Single changes to a minibinder against a COQ10 START domain protein

The starting design is a 65-residue minibinder that lays its first helix across the strands and an adjoining loop of the target, Coenzyme Q-binding protein COQ10 START domain-containing protein. All structures and binding outcomes described here are computed predictions, not measurements.

Target sequence: MAHERIEIDLPLAKVYELLSNPVEFPKFLERIDKIERINSQTFEYHTDIGGEEYKWTTNIIDNLRNTRFAWITINGNLNQTGTIRFTPLDNGERTRVEISLDYRTFFGDPEEELASFIEDSPAQLAKDLATFKELAEGGTFKDMSLEPEASDEETEEEVTA

Starting design: MSEYAKQILENVYEVFELSEEEQEQVRKAVEESGKPPGFDEDDEEINLIFDYDKETGKLNVRNAQ

The predicted pose of the binder on its target:
Amino acid sequence: MAHERIEIDLPLAKVYELLSNPVEFPKFLERIDKIERINSQTFEYHTDIGGEEYKWTTNIIDNLRNTRFAWITINGNLNQTGTIRFTPLDNGERTRVEISLDYRTFFGDPEEELASFIEDSPAQLAKDLATFKELAEGGTFKDMSLEPEASDEETEEEVTA
Amino acid sequence: MSEYAKQILENVYEVFELSEEEQEQVRKAVEESGKPPGFDEDDEEINLIFDYDKETGKLNVRNAQ
Repeated sequence: MAHERIEIDLPLAKVYELLSNPVEFPKFLERIDKIERINSQTFEYHTDIGGEEYKWTTNIIDNLRNTRFAWITINGNLNQTGTIRFTPLDNGERTRVEISLDYRTFFGDPEEELASFIEDSPAQLAKDLATFKELAEGGTFKDMSLEPEASDEETEEEVTA
Repeated sequence: MSEYAKQILENVYEVFELSEEEQEQVRKAVEESGKPPGFDEDDEEINLIFDYDKETGKLNVRNAQ
């Protein structure tokens, strides 16, 4: 299970808005290829691990405005659970984000490549949160393309949070 | 209940930090729905809505219609 924390220099409501829409998660979750909304509470995740396609459906099971956002997997070939907690800092001018993310199999022990994916989750989540911070604080998170055909614009400025 | 469904319910227990009594309430609610959570053998989607009220300690499980 990965548990990571970061402080974001943005107001609580803004950070919650950015992190309460799973279809946007691939912008900062490097290892998730795509998330599609199925209905108001369910989403379908897609990723490739070791050349194999993984696809799973999550259900939002806790969503308290500006406070918590959590989901479980209800269908698919990878069992992912996630919780995001939001705490205001500095009179609400900054926000602490705490994310727990867990990957398991539904049956048996994972094969070697999936096991490595699971083992790497804490380090990867820390990196992903740093990416989120850069994008969010830089004001580019909502404008970012989800397709990996990333190209910088002609300016020298970096896309940063 | 299948192992698949049991895994899904354990995730619910973990996220909400449910007591043993609350876990039993979830099990009963799943039985009343007639549709255990998760993937069935015929590839039918099983859409359940979990509504947990922390103030009352109640978890309601319903079909997404």

Near the start of the helix, binder E3, Y4 and Q7 rest against the target loop bearing F106 and F107, and Y4 hydrogen bonds to the backbone of target G76. Binder I8 meets target I74, while binder N11 lies against target I72 and hydrogen bonds to N79. Further along, binder E14 pairs with target R104, and binder V15 and F16 cover target I61. From the binder's strands, F39 and F50 reach target N75 and I61, respectively. Each mutant is compared with the parent sequence, meaning the best design up to that point.

The first mutant carries E14->R in the helix, and predicted affinity rises. The glutamate touches target M1 and forms a salt bridge with R104, but also sits near the negative D102. Arginine lies against R104, exchanging one like-charge pairing for another and giving up the salt bridge, so charge alone does not readily explain the gain. The helix may settle better, since binder N11 gains a hydrogen bond to the backbone of target T73 and binder V15 now reaches target T81. R14 is carried forward.

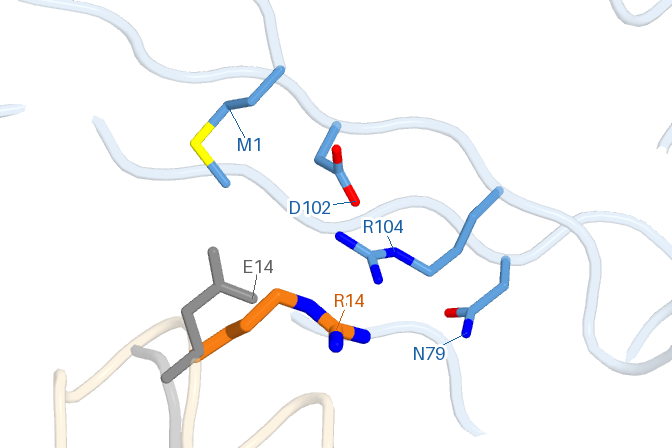
E14->R, with the old side chain in gray, the new one in orange, and target M1, N79, D102 and R104 in blue. Each close-up shows one of several predicted models, with close polar atoms joined by dashes; only those that persist from model to model count as bonds in the text.

With N11->H, one helical turn earlier, predicted affinity falls sharply. The asparagine fits against target I72 and T81 while hydrogen bonding to N79 and the T73 backbone. With histidine, the binder cannot be placed reliably on the target. The ring is polar, but is probably too bulky or wrongly shaped to reproduce the amide's bonds. N11 stays.

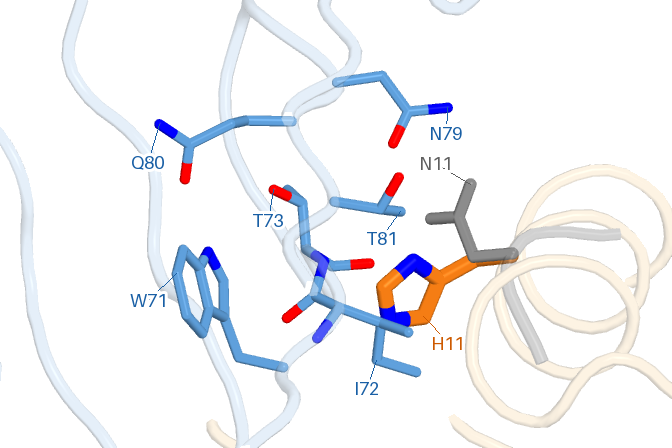
N11->H laid onto the parent's pose, near target I72, T73, N79 and T81.

I49->T, in the binder's second strand, leaves predicted affinity about the same. Isoleucine rests against target Q41, whereas the smaller, more polar threonine makes no lasting contact. That contact appears to contribute little, and the parent sequence is kept.

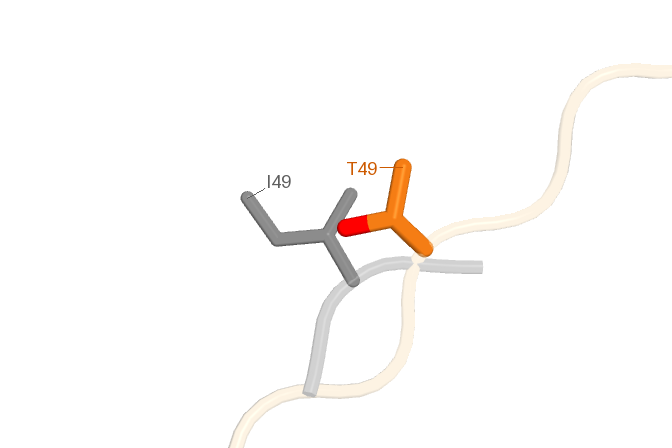
I49->T, with the parent laid onto the mutant's pose and no target residue close enough to draw.

Predicted affinity is essentially unchanged by A64->S, in a loop at the binder's C-terminal end. Neither residue engages the target steadily, so the added hydroxyl has no evident partner there. The change is not retained.

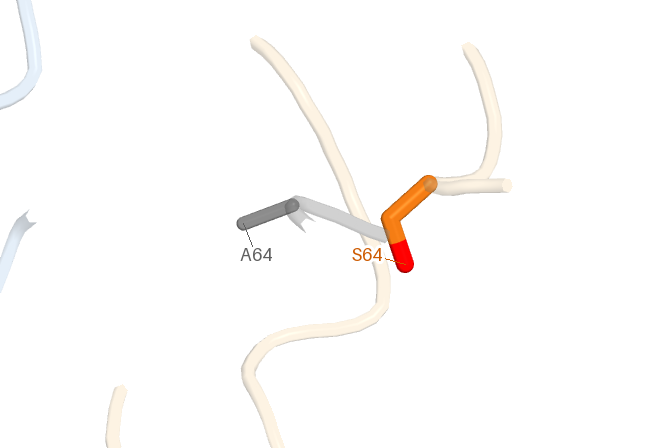
A64->S, with the parent laid onto the mutant's pose and no target residue within drawing range.

The change E3->D, at the start of the helix, has no clear effect on predicted affinity. Glutamate only grazes target F107, and the shorter aspartate sits against it more fully with the same charge. Elsewhere, binder K54 comes near the similarly charged target R68. These differences may be minor or may cancel, and E3 remains.

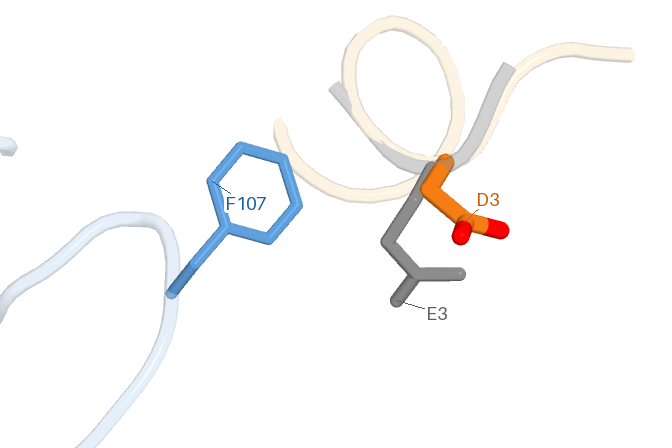
E3->D beside target F107.

For the helix mutant I8->V, predicted affinity holds level. Both branched hydrophobic side chains contact target I74, so valine seems able to do the same job with one carbon fewer. Binder Y4 also gains contact with target I74 and hydrogen bonds to the backbone of I74 and N75, without a net benefit. The parent sequence keeps I8.

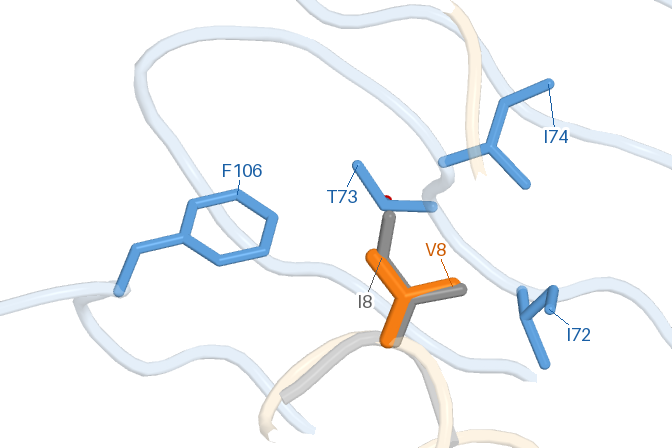
I8->V with target I72, T73, I74 and F106.

Back in the second strand, I49->S gives a predicted affinity similar to the parent's. Serine merely brushes target Q41, where isoleucine makes fuller contact. Together with the threonine mutant, this suggests that the interface does not need a large hydrophobic residue here. The change is set aside.

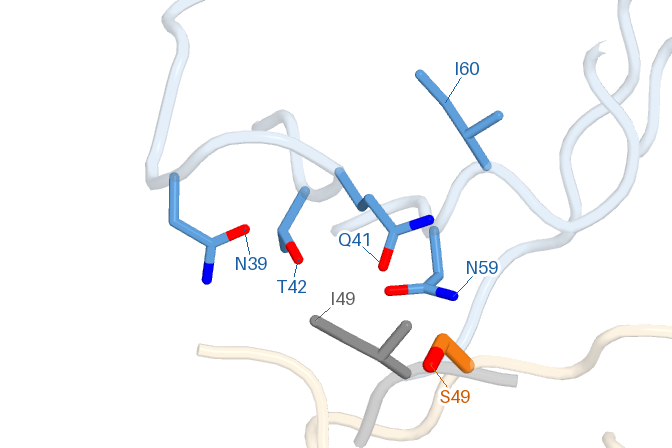
I49->S with target N39, Q41, T42, N59 and I60.

Predicted affinity is much lower for V15->N. In the parent, this helix valine sits among target I61, I72 and T81, on a largely nonpolar stretch of the strands. The mutant has no dependable bound arrangement. A likely reason is that burying an amide there strips it of water without offering enough hydrogen bonds in return. V15 is retained.

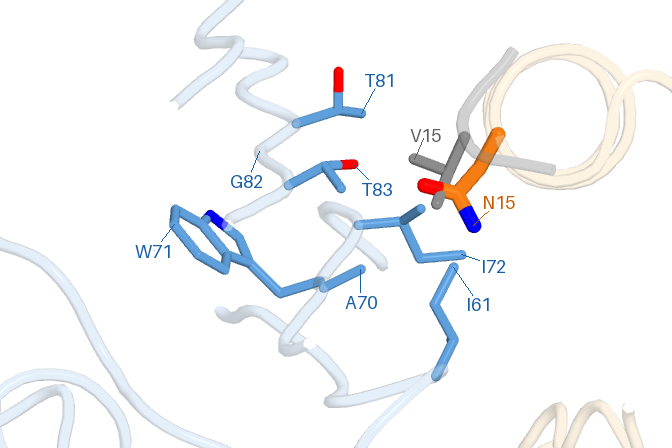
V15->N among target residues including I61, I72, T81 and T83.

The mutant N11->I shows a steep fall in predicted affinity. Isoleucine could in principle lie against target I72, but its side chain cannot make the asparagine's hydrogen bonds to N79 and the T73 backbone, and the binder's position becomes uncertain. Hydrophobic contact alone is apparently insufficient at this site, and the parent sequence stands.

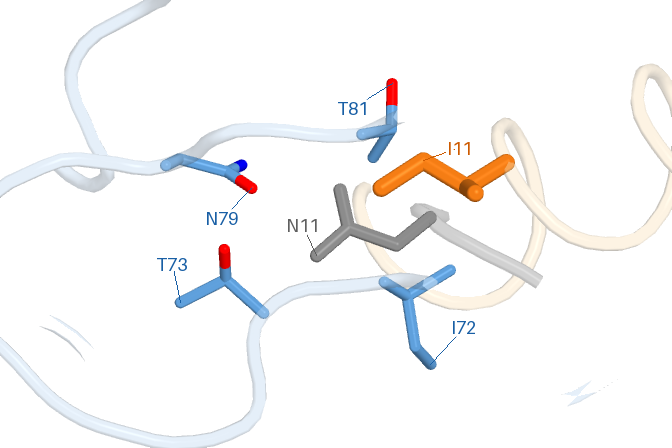
N11->I with target I72, T73, N79 and T81.

With N47->F in the second strand, predicted affinity stays about where it was. The asparagine has no stable contact with the target, while the phenylalanine ring reaches target T57 and I74. The contacts do not explain why this added nonpolar surface brings no gain. The change is not carried forward.

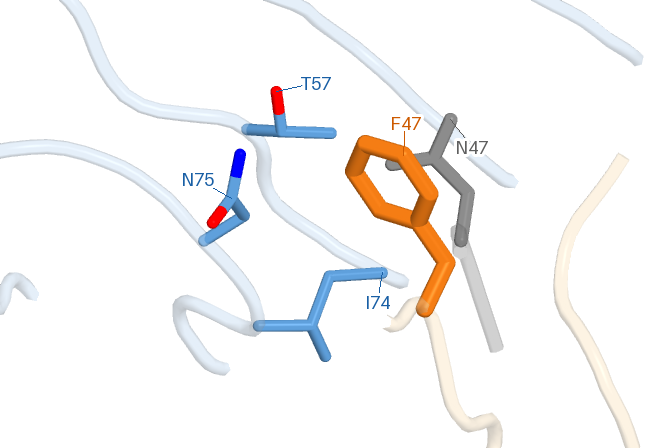
N47->F with target T57, I74 and N75.

A64->L makes no appreciable difference to predicted affinity. Like alanine and serine, the larger leucine finds no persistent partner on the target, which suggests that this loop position lies outside the interface. A64 stays.

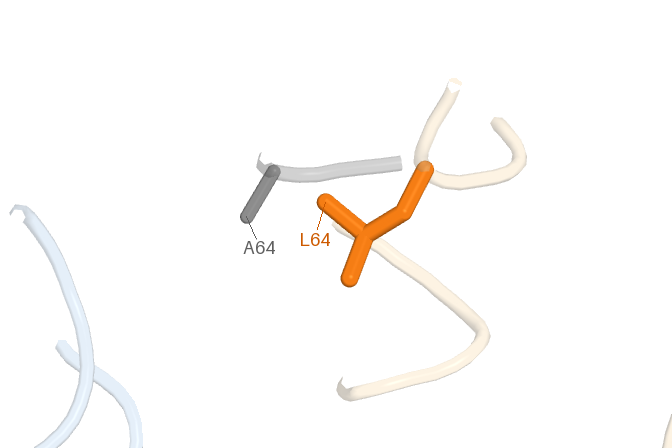
A64->L, with the parent laid onto the mutant's pose and no target residue near enough to show.

When the helix carries N11->R, predicted affinity is far lower. The asparagine's close fit among target I72, T73, N79 and T81 gives way to a complex that cannot be modelled with confidence. Arginine can donate hydrogen bonds, but its length and positive charge probably suit this site poorly. The change is discarded.

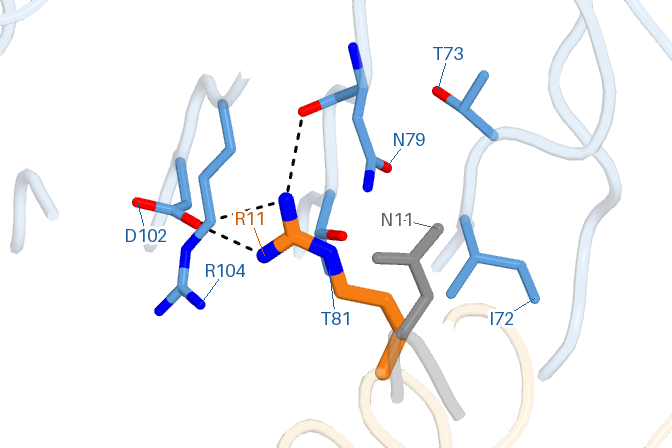
N11->R with target I72, T73, N79, T81, D102 and R104.

With E41->I, in the binder's first strand, predicted affinity rises by a large margin. The glutamate has no settled contact, whereas isoleucine lies against target R68, whose long side chain offers nonpolar surface as well as charge. The binder also shifts on the target: binder D42 forms salt bridges with target R68 and R85, and binder N60 hydrogen bonds to target N59. The gain plausibly comes from this whole rearrangement as well as from the isoleucine's own contact. I41 joins R14 in the parent sequence.

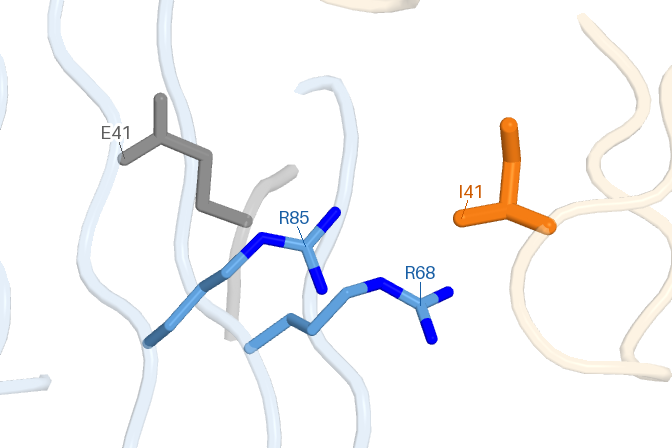
E41->I, with the earlier binder laid onto the mutant's pose, beside target R68 and R85.

Against this new parent, I46->V in the second strand leaves predicted affinity roughly unchanged. Both residues only skim target I61, D62 and R68, so shortening the side chain presumably removes little from the interface. I46 is kept.

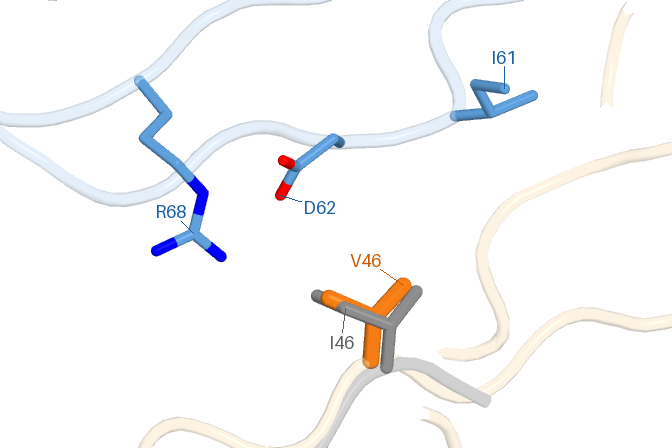
I46->V with target I61, D62 and R68.

Predicted affinity falls heavily with Y4->R, near the start of the helix. Tyrosine nestles against target N75, F106 and F107 and hydrogen bonds to the G76 backbone. Arginine preserves that bond and the F106 contact, but loses N75 and F107. The binder moves as well, separating its I41 from target R68 and breaking the salt bridges of its D42. The aromatic ring therefore seems to help hold an orientation on which distant contacts depend. Y4 remains.

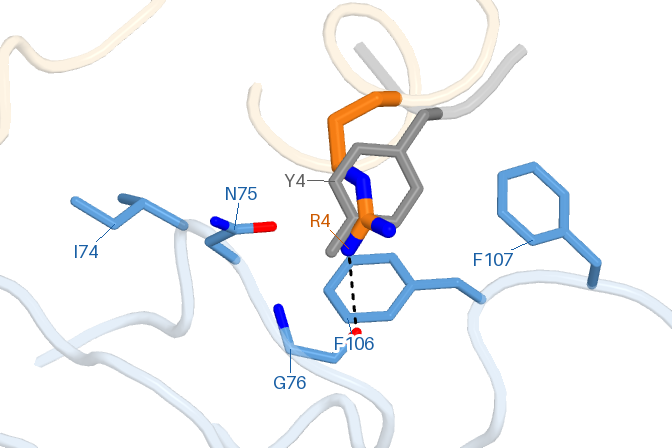
Y4->R with target I74, N75, G76, F106 and F107.

The first-strand mutant I41->W has lower predicted affinity than the parent. Isoleucine leans on target R68, but tryptophan, like the original glutamate, keeps no steady contact. Hydrophobic character alone does not seem to suffice, and the large ring may not fit where the compact side chain does. I41 is retained.

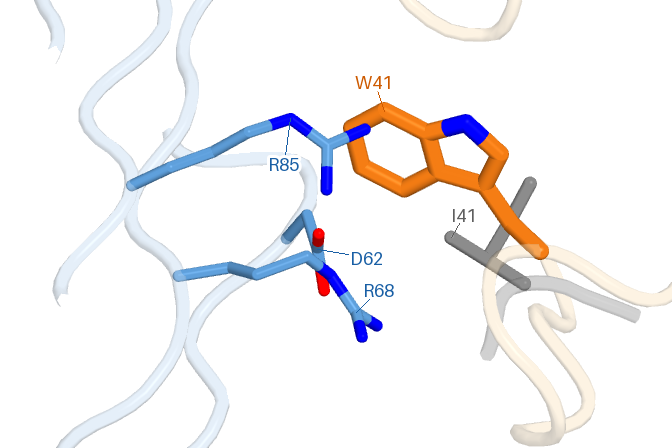
I41->W with target D62, R68 and R85.

For N11->Q in the helix, predicted affinity is about equal to the parent's. Glutamine keeps the contacts with target I72 and T81 and the hydrogen bond to the T73 backbone. It also lies against T73 and N79, and hydrogen bonds to T81 in place of N79. Binder R14 gains a hydrogen bond to target T81, while binder V15 loses touch with target I72 and T81. Set beside histidine, isoleucine and arginine, this result suggests that the site favors a neutral amide and accepts either length. The parent sequence keeps N11.

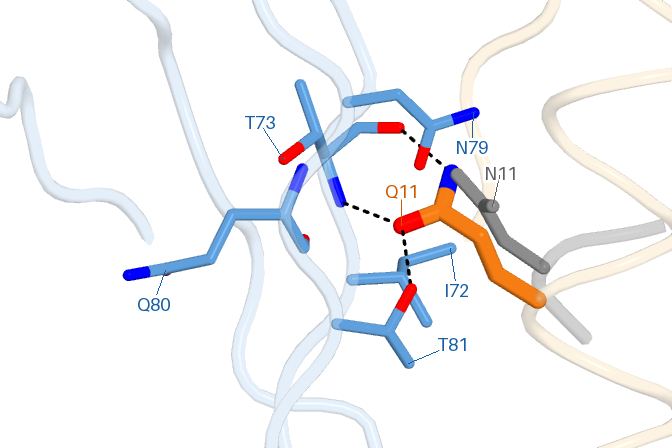
N11->Q with target I72, T73, N79, Q80 and T81.

The best design overall carries E14->R/E41->I. Its predicted affinity is much higher than that of the starting design, and its interface is modelled with confidence.

Final design: MSEYAKQILENVYRVFELSEEEQEQVRKAVEESGKPPGFDIDDEEINLIFDYDKETGKLNVRNAQ

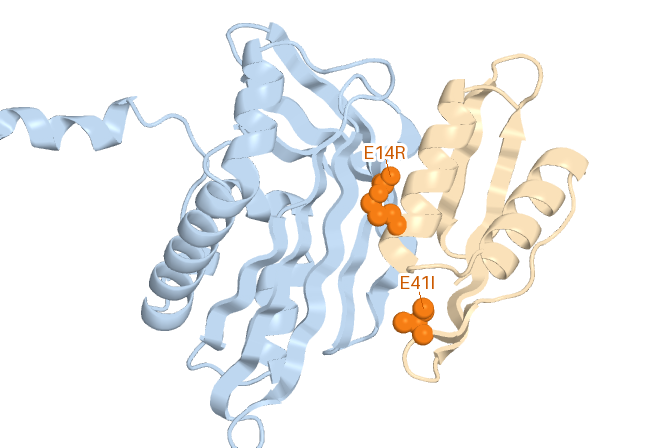
The final complex, with the target in pale blue, the binder in pale orange, and the side chains from E14->R/E41->I as orange spheres.

For this target, the predictions favor a helix anchored at binder positions 4, 11 and 15. Position 4 is well served by an aromatic ring that meets target N75, F106 and F107 and offers a hydrogen bond to the G76 backbone. Position 11 calls for a neutral amide, asparagine or glutamine, that bonds to the target's T73 backbone and to N79 or T81. Position 15 favors a small hydrophobic side chain against target I61 and I72. Alongside these, isoleucine or valine at position 8 covers target I74, and arginine is preferred to glutamate at position 14, although the reason is uncertain.

Beyond the helix, the predictions favor a compact hydrophobic residue such as isoleucine at binder position 41, against target R68, with the acidic binder D42 paired to target R68 and R85. The binder's third strand adds hydrogen bonds to target Q41, N59 and I61 in the final model, though no mutant tests them directly. The changes to avoid are arginine at position 4; histidine, isoleucine or arginine at 11; asparagine at 15; and tryptophan or a return to glutamate at 41. Those tried at positions 3, 46, 47, 49 and 64 leave predicted affinity about level, even where they add a contact.